A broad, flat tryptophan stands on the surface of this target, with a histidine, a second tryptophan and a scatter of charged side chains around it. It is the most distinctive feature of the site, because a ring that size offers a binder a large nonpolar face. The target is a DinB-like domain-containing protein from Bacteria, and the binder is a 91-residue minibinder. The structures here, and every effect on binding, came from computation and were never measured; they are best read as reasonable guesses.

Target sequence: MGGQMSVDRSHEKENDAERERLRSLVGRLSDAELAKPMPAGWTVAAVLAHVGFWDARAIYWTDKWEGGAQPSAPDSETREDVEWINESAKPHCLALPPRDAARLALRLAEEADAKVAALSDDLLEKVRAVGPPFNLSRAEHRREHLDDIERALRG

Starting binder sequence: MLKFTKTYEEDGLTLTAEVITDSDDEEEFEEAADDADFAAFYAEILMKSFKNNGITDKEELKEKLEDELEEKLEFLRDFFPDYEITLTVEE

Backbone model:
């Protein structure tokens, strides 16, 4: 019985992989490494908190849709909209103690991935049809920033 | 007039997001309401982080949350200047 197996869930494996990569990184970095400066006034820990912030947005949207709100046609998002969102969160990302920021990021990644994986086939297809600002691949954002962090720690 | 109100309650504190406009642009209103709602939702998540940092005194916790919400409110008002937006914390 293979009737409803056409829905693409490949994002789930990718999300799992980058979440385990995040867990490994958080587990091996020292407090000093977490506090290390990165470009544009960020720190390693603040970048991790930023990854968590976007996972919190994914949790928010999936909660709304599971609660009965209909995924709607997306409004256009400009680069300025994303910049506004990031600037609104940046003070929090910088203010958290480094270890707590890392722990928060991992907890939010775990919850976000679980919420995304729990979407029914029907709801998943509706979410895909809507498109941005929601991204089922949590892995893409994590990979980008985890790559940046590892690069910063090597230099 | 369009009006959105949402509350989040945790540990004796109530976070409230409210958006009011005289506009009949329902799509833009929903955007403003969603962004304000998320700000309150995320502040509830931050509450758990502050408590993990040892901020367990209710007055201190309220003050930290008010500071975070004030910064987010400034960004929301800049982006939605014709909307009446409030984000509050109450005991």
């Amino acid at each position: 019985m293979g009737g409803q197996m056409s829905v693409d869930r490949s994002h789930e494996k990718e999300n799992d992989a980058e979440r385990e990569r995040l867990r490994s990184l958080v587990g091996r970095l020292s407090d000093a490494e977490l506090a290390k400066p990165m470009p544009a006034g960020w720190t390693v820990a603040a970048v991790l908190a930023h990854v968590g912030f976007w996972d919190a947005r994914a949790i928010y949207w999936t909660d709304k849709w599971e609660g009965g709100a209909q995924p709607s046609a997306p409004d256009s998002e400009t680069r300025e909209d994303v910049e506004w969102i990031n600037e609104s969160a940046k003070p929090h990302c910088l203010a958290l103690p480094p270890r707590d920021a890392a722990r928060l990021a991992l907890r939010l990644a775990e919850e976000a991935d679980a919420k995304v994986a729990a979407l029914s086939d029907d709801l998943l297809e509706k979410v895909r049809a809507v498109g941005p600002p929601f991204n089922l691949s949590r892995a893409e954002h994590r990979r980008e920033h985890l790559d940046d962090i590892e690069r910063a720690l090597r230099g | 007039m369009l009006k959105f109100t949402k509350t989040y309650e945790e540990d004796g504190l109530t976070l409230t997001a409210e958006v009011i406009t005289d506009s009949d642009d329902e799509e833009e209103f929903e955007e403003a309401a969603d962004d304000a709602d998320f700000a309150a939702f995320y502040a509830e998540i931050l509450m758990k982080s502050f408590k993990n940092n040892g901020i367990t005194d209710k007055e201190e916790l309220k003050e930290k949350l008010e500071d975070e919400l004030e910064e987010k409110l400034e960004f929301l008002r800049d982006f939605f200047p014709d909307y009446e937006i409030t984000l509050t914390v109450e005991e």

The tryptophan is the target's Trp84. In the starting design, binder residues Phe75, Leu76 and Phe79 on helix 2 packed against it, joined by Asp35 from helix 1. Helix 1 supplied most of the remaining interface. Binder Phe38 sat among the target's Phe53, Ala56, Arg57 and Tyr60, binder Asp34 formed a salt bridge with the target's Lys64, and binder Asn53 hydrogen-bonded to the target's Asp100. This was the first "best design so far", and each variant below was compared with whichever design held that place at the time.

The first variant carried one change, Glu68Ser, on helix 2 of the binder. It was predicted to diminish binding by a large margin. Glu68 had packed against the target's His92, whereas with Ser68 the prediction settled on no trustworthy placement. Serine is much smaller, so it probably left His92 with too little to pack against. Glu68 stayed.

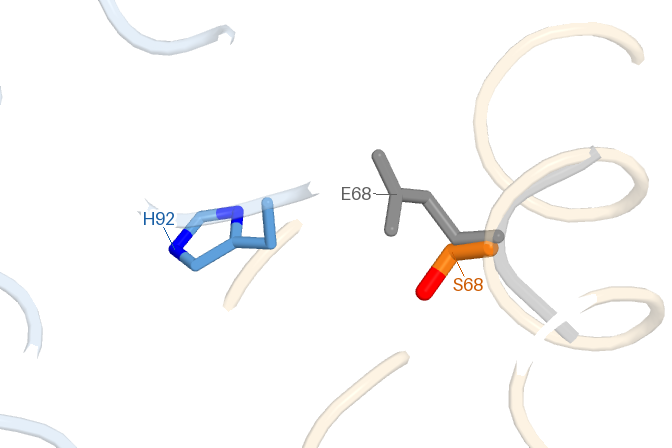
Binder change Glu68Ser laid onto the earlier design's pose, with the old side chain in gray, the new one in orange and the target's His92 in blue. Here and below, any dashes link polar atoms that lie close in one sampled model; the discussion ignores those that don't recur across predictions.

The next variant combined two helix 2 changes, Glu68Tyr and Phe79Ser. It underperformed in silico, and badly. Before the changes, Glu68 lay against the target's His92 and Phe79 against its Trp84; afterwards neither new side chain had a reliable position. Phe79Ser swapped a large aromatic for a small polar group beside a tryptophan, which may have hurt, but the pair was tested together and the blame cannot be assigned. Neither change was kept.

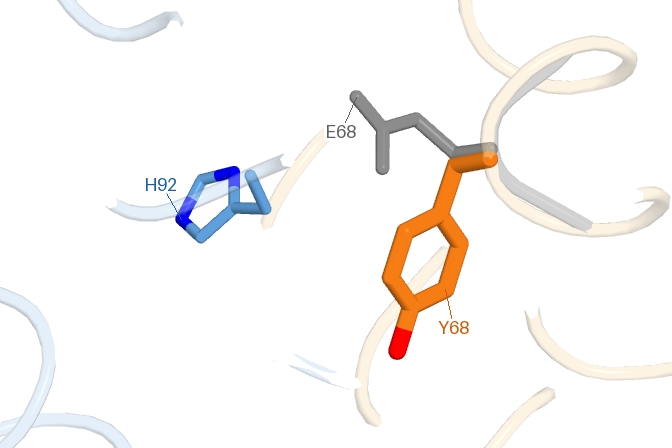
Binder change Glu68Tyr laid onto the earlier design's pose, with the target's His92.

Two changes also made up the following variant: Tyr8Phe on strand 1 and Asp35Glu on helix 1. It outperformed the best design so far in silico. Tyr8 had only grazed the target's Tyr60, and Phe8 made no lasting contact. At position 35, aspartate had packed on the target's Trp84, while glutamate formed a salt bridge with its Arg57. Opposite charges meeting there could account for the gain, though the two changes were not separated. Both were carried forward.

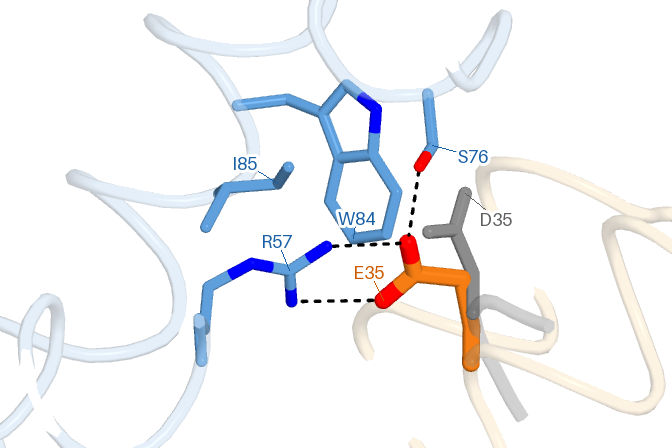
Binder change Asp35Glu, with the target's Arg57, Ser76, Trp84 and Ile85.

Next came Phe41Ile with Leu46Ile, both on helix 1. This variant was predicted to diminish binding severely. Phe41 had packed on the target's Ile59 and Tyr60, and Leu46 had lightly touched its Leu96 and Leu104. No dependable pose emerged with the two isoleucines. Losing the aromatic ring at 41 may have mattered, but the test could not tell one change from the other. Phe41 and Leu46 remained.

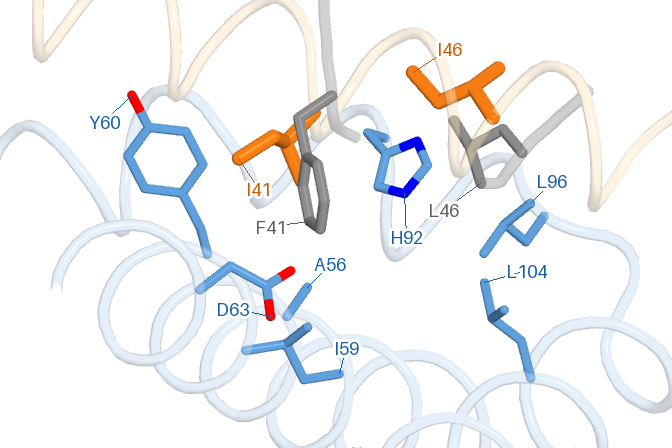
Binder changes Phe41Ile and Leu46Ile laid onto the earlier design's pose, with the target's Ala56, Ile59, Tyr60, Asp63, His92, Leu96 and Leu104.

A single change followed, Glu35Asp, which put back the original residue at position 35 while leaving Phe8 in place. It underperformed by a wide margin in silico. Glu35 had been paired with the target's Arg57; for Asp35 the prediction offered no placement worth trusting. Aspartate carries the same charge on a shorter side chain, so the contacts do not readily explain so large a drop. Glu35 was retained.

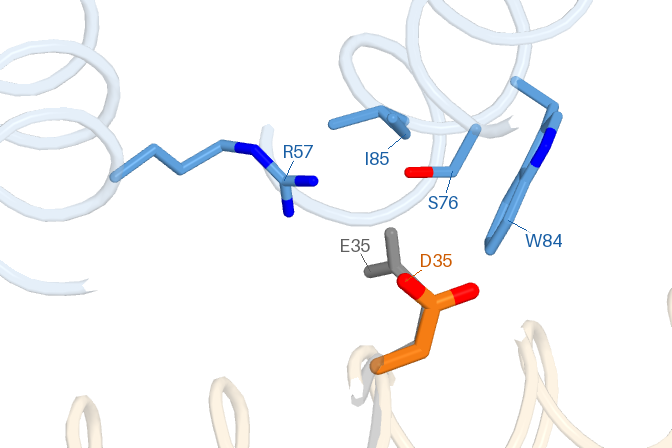
Binder change Glu35Asp laid onto the earlier design's pose, with the target's Arg57, Ser76, Trp84 and Ile85.

The next variant changed the middle of helix 1 with Phe38Tyr. Predicted binding fell far below that of the best design so far. Phe38 had been surrounded by the target's Phe53, Ala56, Arg57 and Tyr60. With tyrosine the whole binder moved, and Tyr38 instead packed on the target's Arg107, hydrogen-bonding to that residue's backbone and to Glu110. In the new pose binder Glu28 gained a salt bridge with the target's Arg99, but binder Glu31 came near its Asp100, a like charge. The added hydroxyl may have been unwelcome in a largely nonpolar spot. Phe38 was kept.

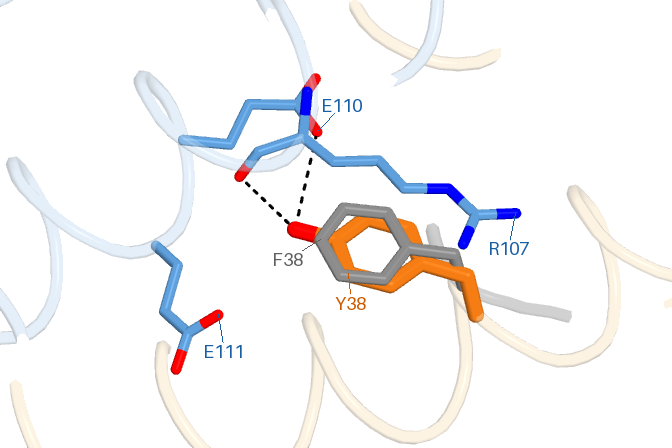
Binder change Phe38Tyr in its new pose, with the old binder laid over it and the target's Arg107, Glu110 and Glu111.

Position 38 was then changed to a longer, charged residue, Phe38Arg. This too was predicted to diminish binding strongly. The packing on the target's Phe53, Ala56, Arg57 and Tyr60 was replaced by no believable arrangement. A positive charge suits that nonpolar setting poorly, and the target's own Arg57 is close by, so repulsion is a plausible cause. Phe38 stayed again.

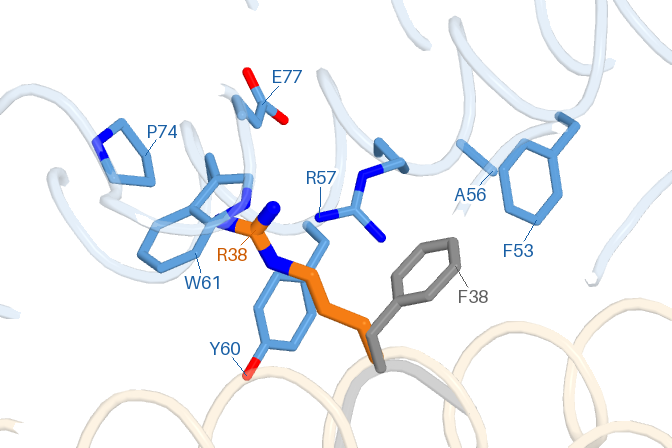
Binder change Phe38Arg laid onto the earlier design's pose, with the target's Phe53, Ala56, Arg57, Tyr60, Trp61, Pro74 and Glu77.

Asn53Ser came next, on helix 1. The variant underperformed heavily in silico. Asn53 had hydrogen-bonded to the target's Asp100, but the binder shifted and Ser53 ended up just brushing the target's Arg9 and Glu12. Binder Phe75 moved onto the target's Arg23 and Gly27, away from Trp84. Serine is shorter but can still hydrogen-bond, so the contacts record the displacement without explaining it. Asn53 was kept.

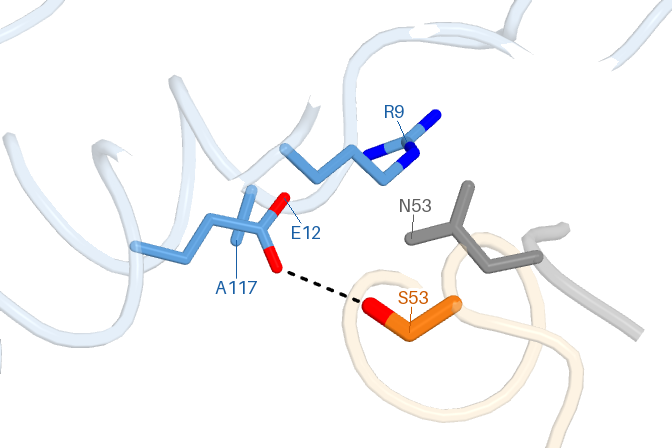
Binder change Asn53Ser in its new pose, with the old binder laid over it and the target's Arg9, Glu12 and Ala117.

The following variant paired Glu35Asp with Glu68Tyr, one change on each helix. Binding was predicted to be much weaker. The best design so far had Glu35 bridged to the target's Arg57 and Glu68 hydrogen-bonded to and packed on its His92; the variant gave no convincing pose for either replacement. Glu35Asp had already fallen far short alone on this same background, so this result says little about tyrosine at 68. Both glutamates remained.

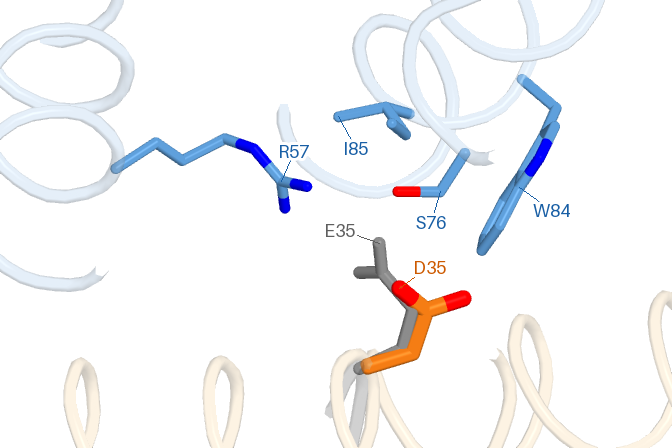
Binder change Glu35Asp laid onto the earlier design's pose, with the target's Arg57, Ser76, Trp84 and Ile85.

Ala39Glu was another single change on helix 1. It was predicted to boost binding. Neither Ala39 nor Glu39 had a stable contact with the target, so the contacts offer no explanation for the improvement. Glu39 was carried forward.

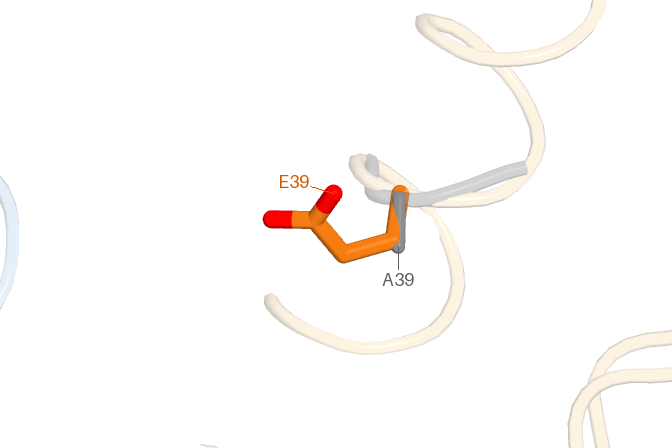
Binder change Ala39Glu, with no target residue close enough to be drawn.

Leu46Phe on helix 1 and Phe75Leu on helix 2 were then tried together. The variant fell far behind in silico. Phe46 kept the contact with the target's His92 and added Leu96, while Leu75 held on to Trp84 and Ser88 but lost Glu87. Binder Phe41 also gained the target's Ala56, and binder Ile45 gained its Leu104. Less aromatic surface against Trp84 might have cost something, yet the contacts do not account for such a large loss. Leu46 and Phe75 stayed.

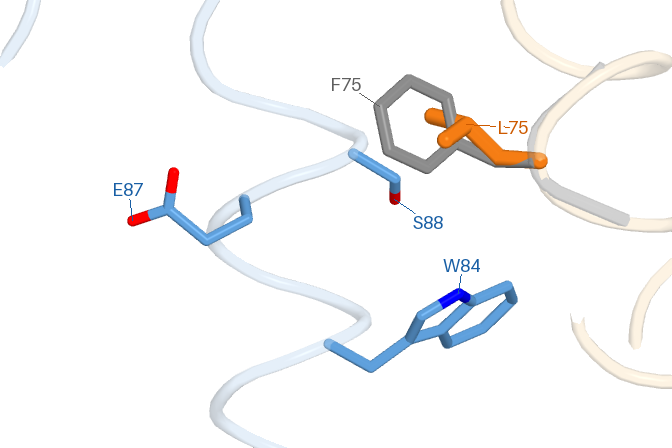
Binder change Phe75Leu, with the target's Trp84, Glu87 and Ser88.

Glu68Tyr was next made by itself, on the background that now included Glu39. It outperformed the best design so far in silico. Both the old and the new side chain packed on the target's His92. Tyrosine brings an aromatic ring to that histidine, which probably makes a better partner than glutamate's flexible chain. Tyr68 was carried forward.

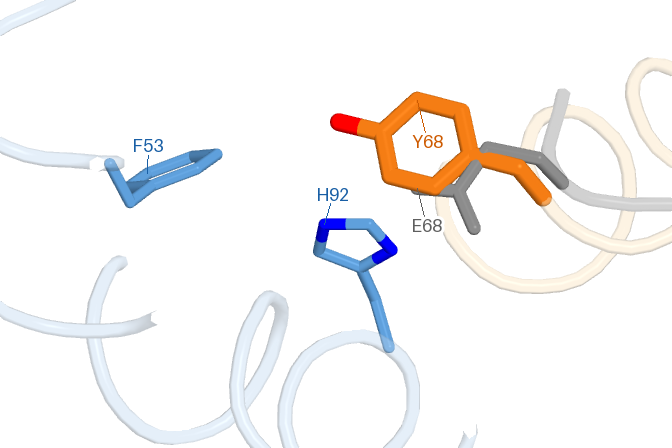
Binder change Glu68Tyr, with the target's Phe53 and His92.

The next variant carried Asn53Glu on helix 1. It performed on a par with the best design so far in silico. Asn53 had hydrogen-bonded to and packed on the target's Asp100. Glu53 sat near that same aspartate with a like charge, but also formed a salt bridge with the target's Arg103. The attraction and the repulsion may roughly have cancelled. Asn53 was retained.

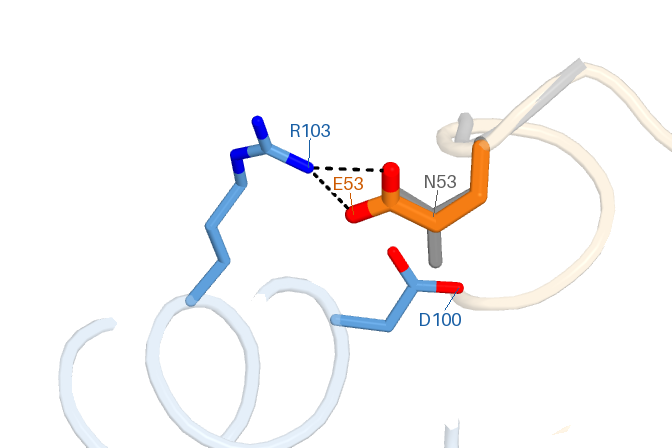
Binder change Asn53Glu, with the target's Asp100 and Arg103.

Phe8Tyr and Glu35Asp followed as a pair, returning both positions to their starting residues. Predicted binding was essentially unchanged. Tyr8 grazed the target's Tyr60 again. Asp35 kept the salt bridge with the target's Arg57 but gave up Glu35's hydrogen bond to Ser76 and its packing on Ser76 and Trp84. The preserved charge pairing may be why little was lost, although the same Asp35 had fared far worse on an earlier background. Phe8 and Glu35 were kept.

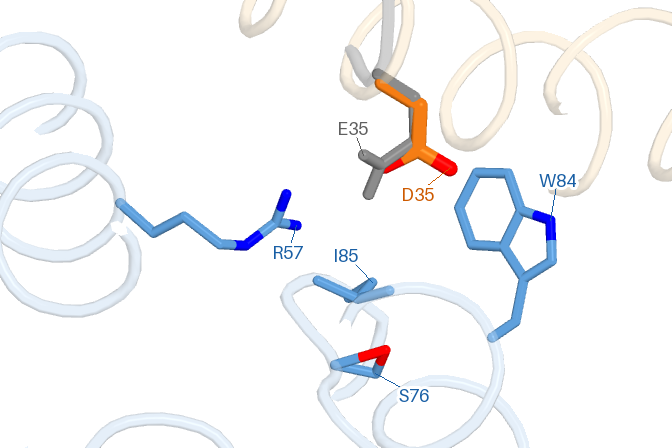
Binder change Glu35Asp, with the target's Arg57, Ser76, Trp84 and Ile85.

Two helix 1 changes, Glu35Pro and Asn53Ser, made up the next variant. It was predicted to diminish binding greatly. Pro35 merely skimmed the target's Ser76, losing the salt bridge with Arg57, whereas Ser53 kept both the hydrogen bond to and the packing on Asp100. Binder Lys72 picked up packing on the target's Phe53 and a hydrogen bond to the backbone of Ile85. The lost charge at 35 is a likely contributor, but the pair was not separated. Glu35 and Asn53 stayed.

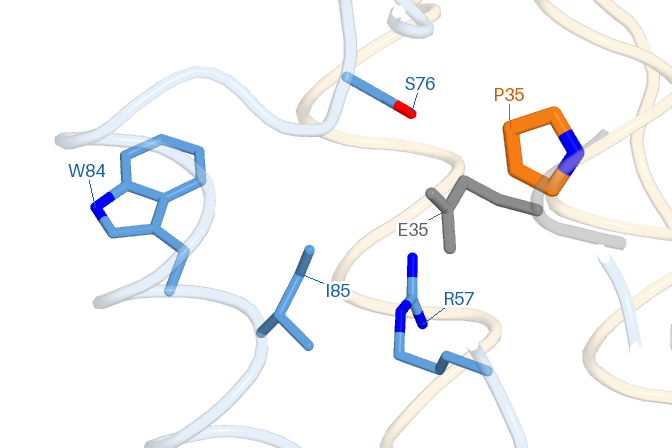
Binder change Glu35Pro, with the target's Arg57, Ser76, Trp84 and Ile85.

Another variant joined Glu31Leu and Asn52Ala, again on helix 1. It matched the best design so far in silico, neither clearly ahead nor behind. Glu31 had hydrogen-bonded to the backbone of the target's Ser76 while lying near two like charges, Asp75 and Asp81; Leu31 made no steady contact. Asn52 had barely reached the target's Arg107, and Ala52 did not. Losing a hydrogen bond may have been offset by relief from repulsion. Neither change was adopted.

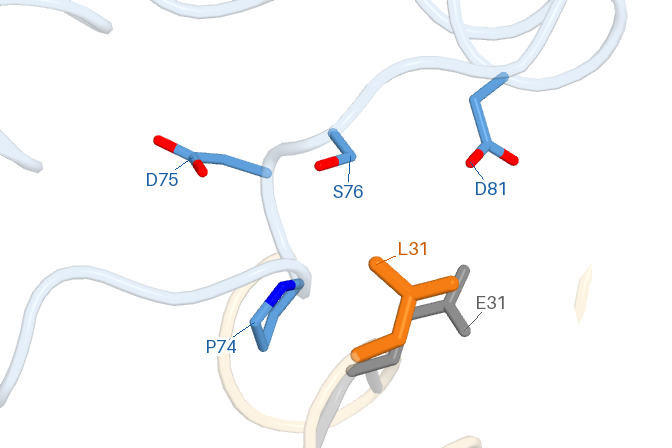
Binder change Glu31Leu, with the target's Pro74, Asp75, Ser76 and Asp81.

The overall best was therefore the starting design with Tyr8Phe, Asp35Glu, Ala39Glu and Glu68Tyr, and its predicted binding was far better than the start's.

Final binder sequence: MLKFTKTFEEDGLTLTAEVITDSDDEEEFEEAADEADFEAFYAEILMKSFKNNGITDKEELKEKLEDYLEEKLEFLRDFFPDYEITLTVEE

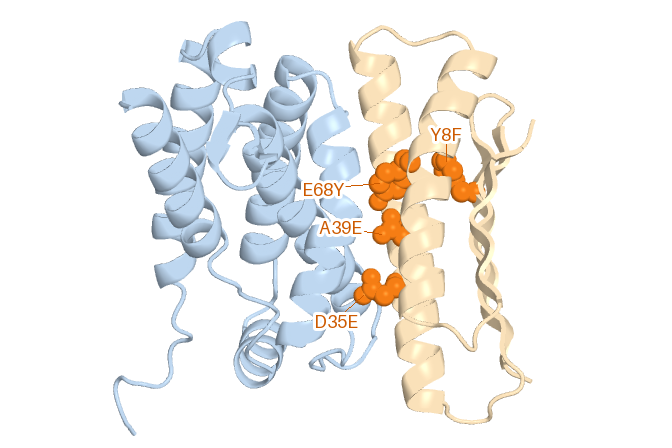
The whole final complex, with the target in pale blue, the binder in pale orange and the side chains that differ from the start as orange spheres.

Taken together, the predictions favor a binder that meets this target with aromatic side chains at the center and well-matched charges around them. Binder position 38 should stay phenylalanine, packed among the target's Phe53, Ala56, Arg57 and Tyr60, since both tyrosine and arginine were predicted to be far worse. Position 68 favors tyrosine against the target's His92, and serine there looks too small. Around the target's Trp84, keeping Phe75, Leu76 and Phe79 is the cautious choice; changes at 75 and 79 appeared only in losing pairs, and Leu76 was never varied. The same caution covers Phe41 and Leu46.

Position 35 calls for a negative charge facing the target's Arg57. Glutamate is the safer choice, because aspartate's outcome depended on the rest of the design, and proline is best avoided, though it was tested only alongside another change. At position 53, asparagine or glutamate is predicted to serve about equally near the target's Asp100 and Arg103, while serine is risky. Position 31 seems more forgiving, given that its contacts were lost, together with a change at 52, at no clear cost. Glu39 is worth keeping even though its predicted benefit remains unexplained.